# Shaping a minibinder for a WXG100 family type VII secretion target

The surface covered here is a helical one: a broad greasy strip running along two target helices, edged with charged residues and interrupted by a short loop. The target is a WXG100 family type VII secretion target, and the binder is an 86-residue helical minibinder. Everything below, structures and outcomes alike, was computed by a prediction model; none of it has been tested at the bench.

Target sequence: MTITTAVNEAKDDLDTALGEAQRLELLLPPMLSDLQRYFGGSDDTLAQIGHALDIVHAKLRKVRASL

Starting binder sequence: SEEEVAKRLYYLLYFIRDEDVRKALRALSRAVKEEDPQAARKLEILADGSEEVRDIDEEEFEEEYGNNPEAIMELAKKLWEKLRAN

A model of the two together, with the target as the first chain:
Amino acid sequence: MTITTAVNEAKDDLDTALGEAQRLELLLPPMLSDLQRYFGGSDDTLAQIGHALDIVHAKLRKVRASL
Amino acid sequence: SEEEVAKRLYYLLYFIRDEDVRKALRALSRAVKEEDPQAARKLEILADGSEEVRDIDEEEFEEEYGNNPEAIMELAKKLWEKLRAN
Repeated sequence: MTITTAVNEAKDDLDTALGEAQRLELLLPPMLSDLQRYFGGSDDTLAQIGHALDIVHAKLRKVRASL
Repeated sequence: SEEEVAKRLYYLLYFIRDEDVRKALRALSRAVKEEDPQAARKLEILADGSEEVRDIDEEEFEEEYGNNPEAIMELAKKLWEKLRAN
């Protein structure tokens, strides 16, 4: 396996992961907001999940851009 | 209204049943575990879903929950309580 082939496979995997992270970031927080609004009082769960999604999304974008 | 909320919560419960979504949630959990172990645990809880519906297929899920706001709200409440506890 050549270095060029390995880099191209990594780019494809990162593009797939980035797409999945973007989909979760768009869809999951609004849906969790309904849970918090209806069942939860003061709680950090939505913020924690939102921050985790932001962290991973940013990391994936940076690694992808470096390739 | 409660019926509108139940419809949106049904979509959430349906969404996290998808195999690709569950795999993405678990991958995300592993990626953030060092920086935020609590968030990682909550992401695994979402991917695991509720025990009550873990073994039923998509047709059964829609039949039992697709137009049953009370059942949806009970399932959603259990999921939320588990998320808050961890």

The target's strip includes L24, L27, L28, M31 and L35 on one helix, then I49, A52, L53 and V56 on the other, with Y38 and F39 near the loop that holds G40 and D43. Charge sits around it at E20, R23, D34 and K59.

The starting binder met this surface with four of its helices. On helix 1, L9, Y11, L12 and F15 covered the grease while R8 formed a salt bridge with target D34. Helix 2 added L25, L28 and V32, plus a salt bridge from E35 to target K59. Helix 3 brought Q38, A39 and K42 to the polar edge at T45 and Q48, and helix 5 laid W80 and M73 against F39 and its neighbors.

Each mutant below was compared with the baseline, meaning the best design so far.

## L9K, L25I, L28G and K77L

Under L9K, L25I, L28G and K77L together, predicted affinity for the target went down, and the baseline stayed as it was. In the baseline, L9 lay against target L35, L25 against L24, L28 against L24 and V56, and K77 against F39. The mutant's own pose was too uncertain to read, so only the lost starting contacts can guide us. One possible cost was L9K, which set a charged side chain against greasy L35, though the four edits cannot be separated.

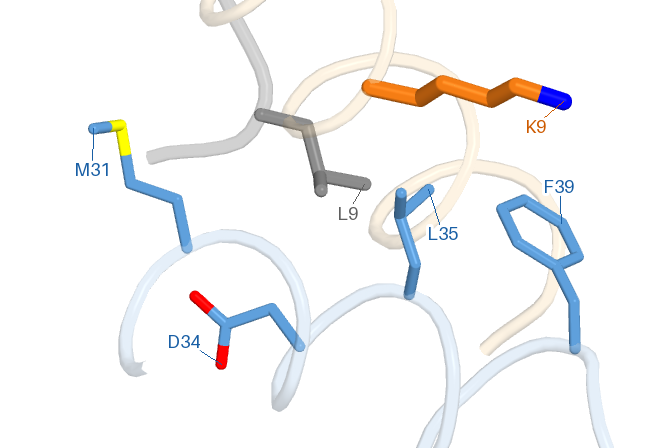
L9K modelled in the earlier design's pose, with the old side chain in gray, the new one in orange and target residues M31, D34, L35 and F39 in blue. The close-ups each come from a single predicted structure, whose polar contacts are dashed; the text counts only contacts that most of the models share.

## L9K and K42E

Next to the baseline, the L9K and K42E mutant was predicted to bind the target far worse, so it was not carried forward. L9 on helix 1 had touched target L35; K42 on helix 3 had hydrogen-bonded to T45 and rested against T45 and I49. No reliable pose emerged for the replacements. Placing a charged lysine where leucine had met leucine probably cost something, but the share owed to K42E is unknown.

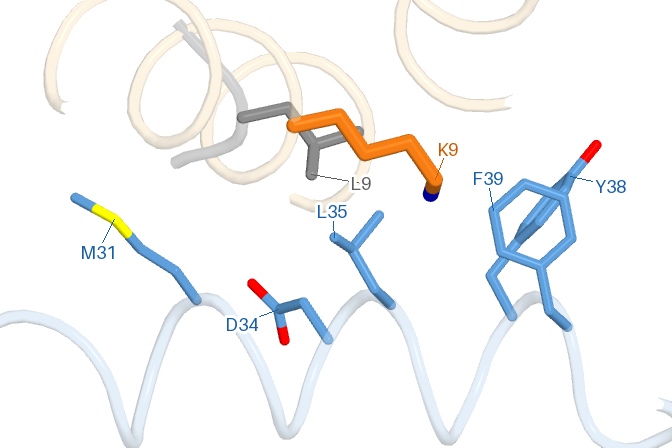
L9K beside target residues M31, D34, L35, Y38 and F39.

## M73F and W80F

Against the target, M73F and W80F made for a worse binder by prediction, and the baseline was kept. Both residues sit on helix 5. M73 had covered target Y38 and F39, while W80 had spanned L35, Q36, F39 and T45. The new contacts could not be modelled with confidence. Phenylalanine is smaller than tryptophan, so W80F may have covered less of that patch; M73F changed at the same time.

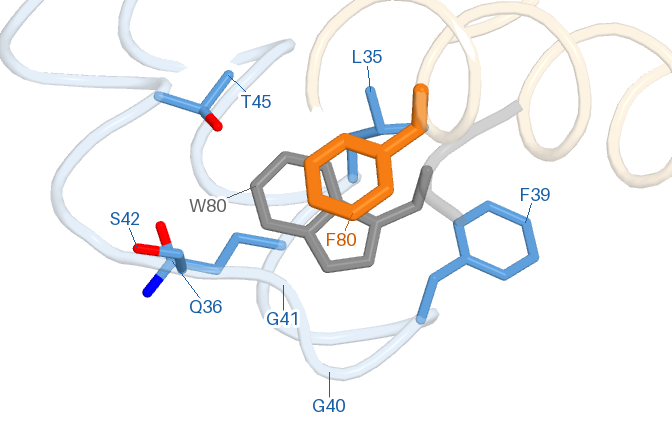
W80F near target residues L35, Q36, F39, G40, G41, S42 and T45.

## Q38R and A39F

In terms of binding the target, Q38R and A39F presumably made the binder inferior to the baseline, which therefore stood. On helix 3, Q38 had hydrogen-bonded to target Q48, and A39 had rested against the same residue. How the new side chains sat remained unclear. Both are larger than the ones they replaced, so crowding around Q48 is a plausible reason.

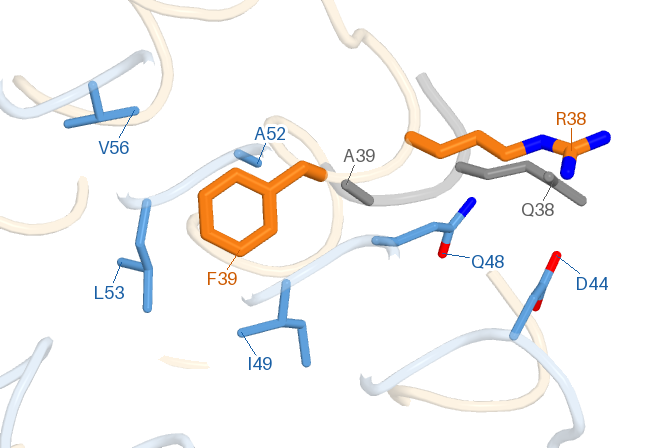
Q38R and A39F near target residues D44, Q48, I49, A52, L53 and V56.

## D20A

Engineered into the baseline, the D20A mutation was predicted to preserve binding to the target at about the same level, and it was not adopted. D20, on helix 2, had no steady target contact, and A20 made only a glancing one with target E20. With so little contact before or after, a small effect is unsurprising. As a lone edit, this one reads cleanly.

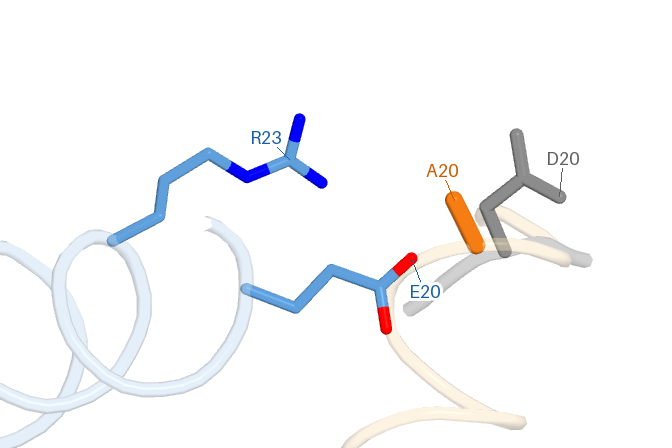
D20A beside target residues E20 and R23.

## R8Q and L25H

Once R8Q and L25H were introduced, the binder became a weaker one by prediction, and the baseline was retained. R8 on helix 1 had paired with target D34, despite the like charge of R37 nearby, and L25 on helix 2 had touched L24. The mutant's pose was not dependable. Neutral glutamine cannot form a salt bridge, and histidine is more polar than leucine, so either edit could have contributed.

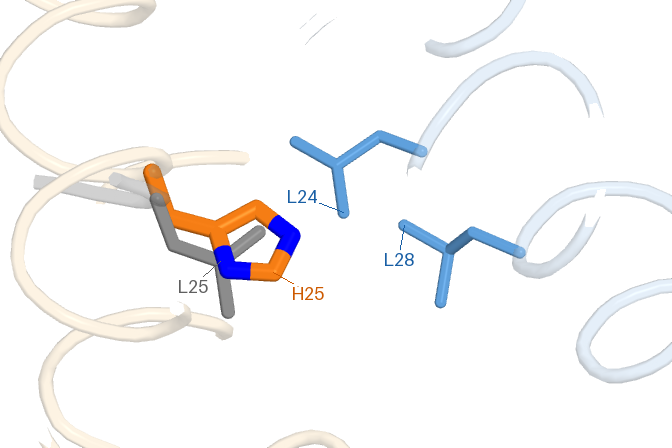
L25H near target residues L24 and L28.

## R8K, Y11V, V21F and W80I

Under R8K, Y11V, V21F and W80I, predicted affinity for the target went down by a large margin, leaving the baseline in place. R8 had held D34, Y11 had covered target M31, V21 had only grazed R23 and L24, and W80 had spread over L35, Q36, F39 and T45. The new arrangement could not be trusted in detail. Y11V and W80I both gave up large aromatic side chains, which probably reduced coverage, but the blame cannot be divided.

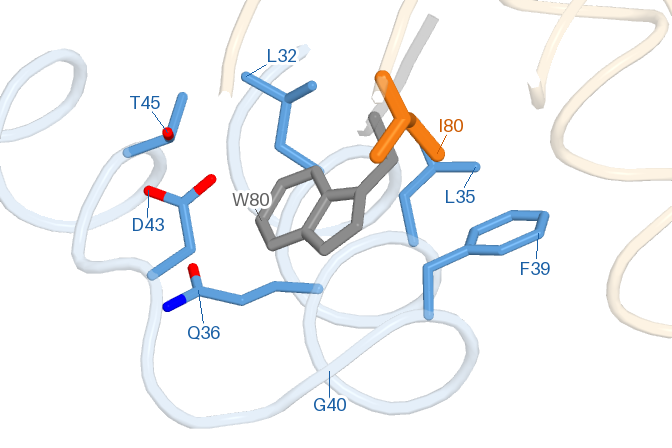
W80I near target residues L32, L35, Q36, F39, G40, D43 and T45.

## E2L, L12Y, L43F and I56L

Next to the baseline, the E2L, L12Y, L43F and I56L mutant was predicted to bind the target better, and it became the new baseline. On helix 1, E2 had hydrogen-bonded to target Y38, whereas L2 made greasy contact with it; Y12 kept M31 but gave up L35. On helix 3, L43 had only brushed I49 and A52, while F43 settled against both and also L53. I56, in a binder loop, had no steady contact before or after the edit.

Neighbors shifted too: V5 gained D34, R8 gained P30 and L9 gained M31, while F15 lost M31, A39 lost Q48 and K42 lost I49. The larger aromatic at position 43 is a plausible source of gain, although it arrived in company.

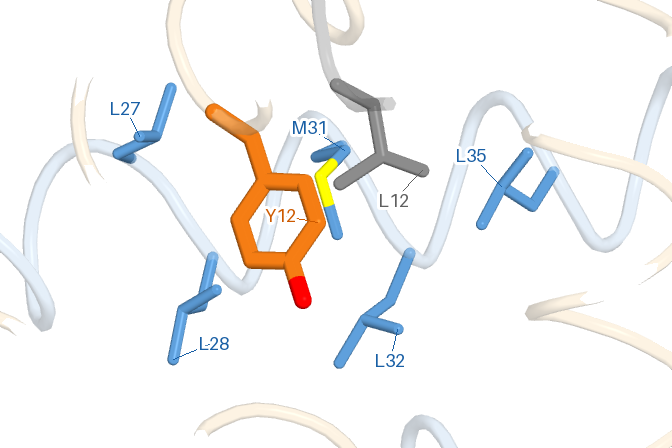
L12Y near target residues L27, L28, M31, L32 and L35.

## V5Y and F43Q

Against the target, V5Y and F43Q made for a far worse binder by prediction, so the baseline did not move. V5 had rested against target D34, and F43 had filled the greasy patch of I49, A52 and L53. No firm pose was available for Y5 or Q43. Polar glutamine suits such a patch poorly, which may explain part of the loss; V5Y could also have mattered.

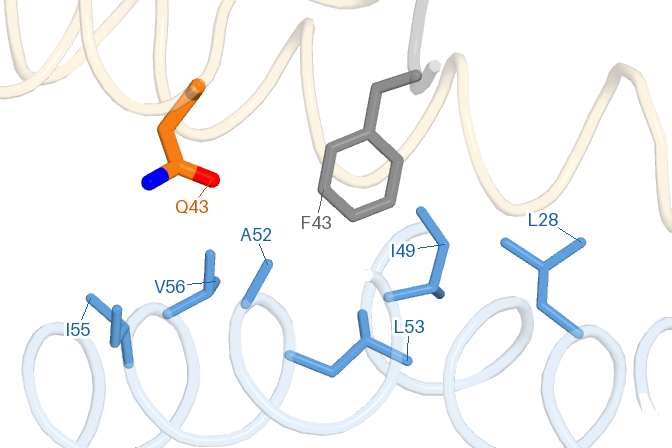
F43Q modelled in the earlier design's pose, near target residues L28, I49, A52, L53, I55 and V56.

## M73L and W80M

In terms of binding the target, M73L and W80M presumably made the binder inferior to the baseline, which was kept. Here the contacts were readable. L73 held F39 but lost Y38. M80 held L35 and Q36 but lost F39, D43 and T45. The side chain of binder R84 gained a hydrogen bond to the backbone of target G40, apparently without making up the difference. Methionine lacks tryptophan's broad aromatic ring, consistent with the reduced coverage.

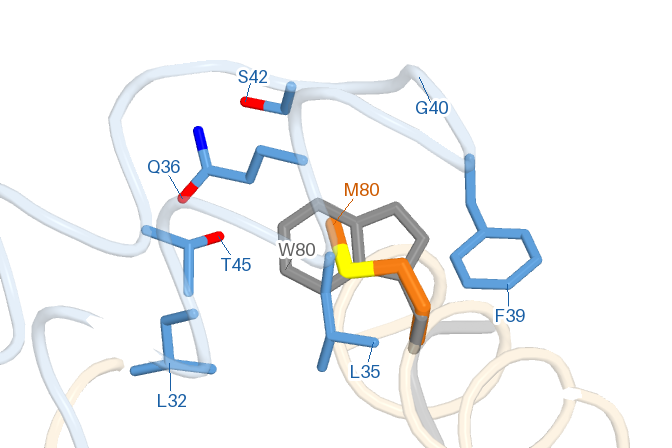
W80M near target residues L32, L35, Q36, F39, G40, S42 and T45.

## Y11F, L25F, L83N and R84K

Engineered into the baseline, the Y11F, L25F, L83N and R84K mutations were predicted to loosen binding to the target greatly, and none was carried forward. L25 had a solid contact with target L24. The others had only light ones: Y11 with L27, L83 with L32 and T45, and R84 with D43. The mutant's contacts could not be resolved. L83N put a polar group near L32, one possible cost among several.

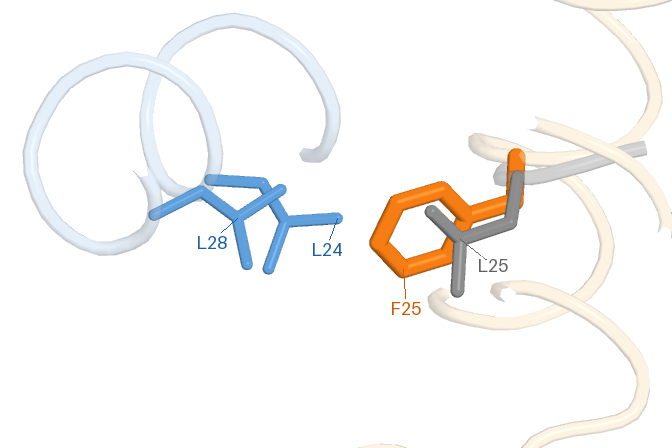
L25F near target residues L24 and L28.

## R84S

Once R84S was introduced, the binder became a tighter one by prediction, and S84 joined the baseline. This helix 5 residue had only light contact with target D43, and serine's contact was equally light. The edit was made alone, so the predicted gain belongs to it, but the contacts do not explain it: losing a positive charge beside an acidic residue might have been expected to hurt.

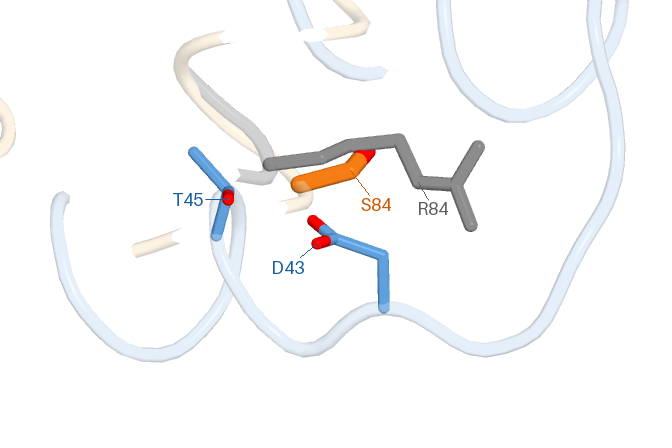
R84S near target residues D43 and T45.

## L9Q, V21R and A31L

Under L9Q, V21R and A31L, predicted affinity for the target went up, and all three edits entered the baseline. Q9 kept the contacts with M31 and L35 and added a side-chain hydrogen bond to the backbone of M31. On helix 2, V21 had touched L24; R21 instead formed a salt bridge with target E20, though close to the like charge of R23. L31 reached V56 and L60, which A31 had not, while the binder's backbone at that position kept its hydrogen bond to K59.

V5 also gained Y38, R8 regained D34 and F15 regained L24. Added greasy and polar contacts together probably helped, with no single edit isolated.

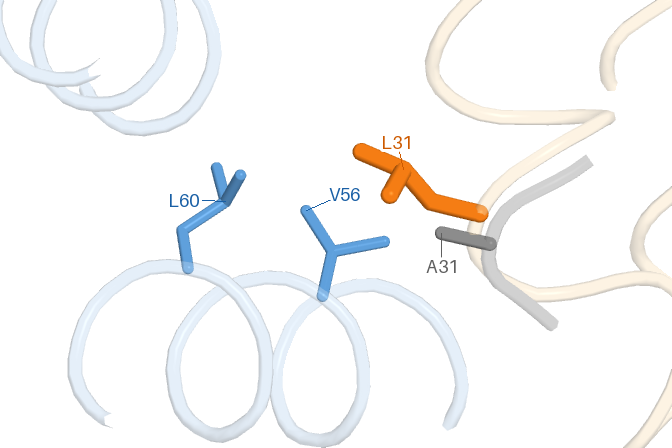
A31L near target residues V56 and L60.

## L28A and E58D

Next to the baseline, the L28A and E58D mutant was predicted to bind the target better, and it became the new baseline. L28 on helix 2 had lain firmly against L24 and V56, while A28 made only faint contact with them. E58 on helix 4 had no steady target contact, and neither did D58. The contacts do not account for this gain.

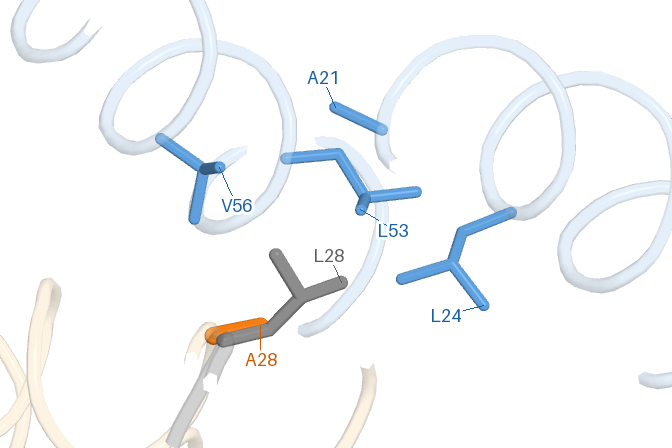
L28A near target residues A21, L24, L53 and V56.

## F15Y, L25W and L31S

Against the target, F15Y, L25W and L31S made for a far worse binder by prediction, and the baseline remained. Y15 gained a hydrogen bond to E20 and a contact with R23, kept L27 and lost L24. W25 still touched L24. S31 lost V56 and L60, keeping only the backbone hydrogen bond to K59. New contacts from A39 and K42 to Q48, and from L46 to L32, did not rescue the mutant. Small, polar serine in place of leucine was a likely cost, though not a proven one.

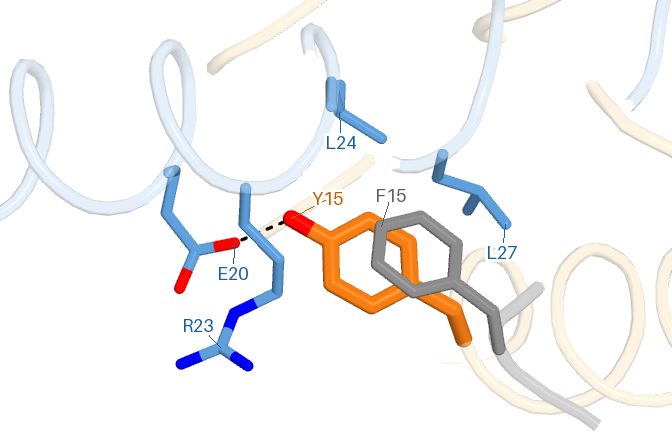
F15Y near target residues E20, R23, L24 and L27.

## E35D, D36L and S84R

In terms of binding the target, E35D, D36L and S84R presumably made the binder about on par with the baseline, so they were not adopted. D35 kept the salt bridge with K59 but lost I55. L36, in a loop, made firm contact with H51, A52 and I55, where D36 had only grazed Q48 and H51. R84 lightly met G40, S42 and D43, and A39 regained Q48. Gains and losses may have offset one another.

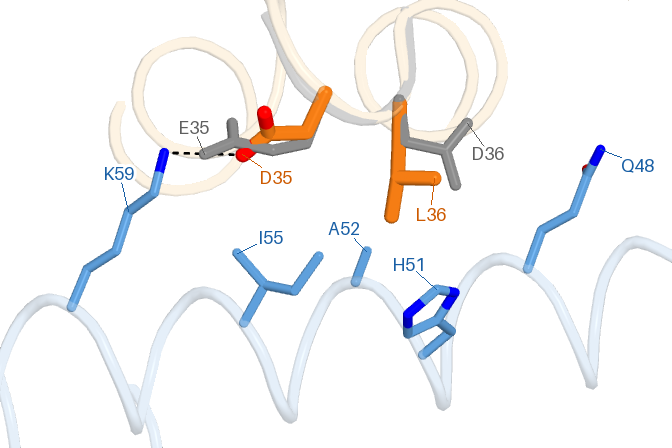
E35D and D36L near target residues Q48, H51, A52, I55 and K59.

## The final design

The best design was the baseline set by L28A and E58D, which also carried every earlier adopted edit. It was predicted to bind far better than the start, with a confidently modelled interface.

Final binder sequence: SLEEVAKRQYYYLYFIRDEDRRKALRAASRLVKEEDPQAARKFEILADGSEEVRDLDDEEFEEEYGNNPEAIMELAKKLWEKLSAN

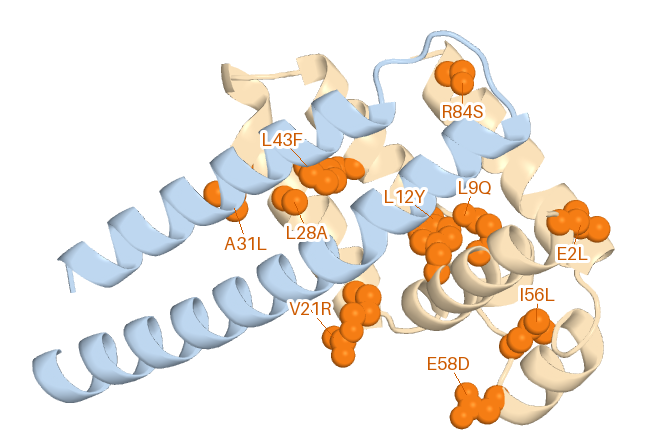
The whole final complex, with the target in pale blue, the binder in pale orange and the side chains that differ from the start shown as orange spheres.

## What this target wants from a binder

The predictions favor a broad aromatic at binder position 80, against target L35, F39 and T45. Phenylalanine, isoleucine and methionine there all came with losses, though always alongside other edits. M73 beside it is best left alone on the same evidence. Position 43 favors phenylalanine against I49, A52 and L53, and position 31 favors leucine against V56 and L60; polar replacements at both accompanied large losses.

Around the rim, the predictions favor matching charge: R8 with D34, R21 with E20, and an acid at position 35 with K59. Position 9 tolerates leucine or glutamine, but lysine appeared only in losing mutants. L25 is also best kept, since isoleucine, histidine, phenylalanine and tryptophan all arrived in mutants predicted to be weaker.

Avoid assuming that more contact always brings a better prediction. R84S, tested alone, and L28A, tested with E58D, were both favored without any visible gain in contact.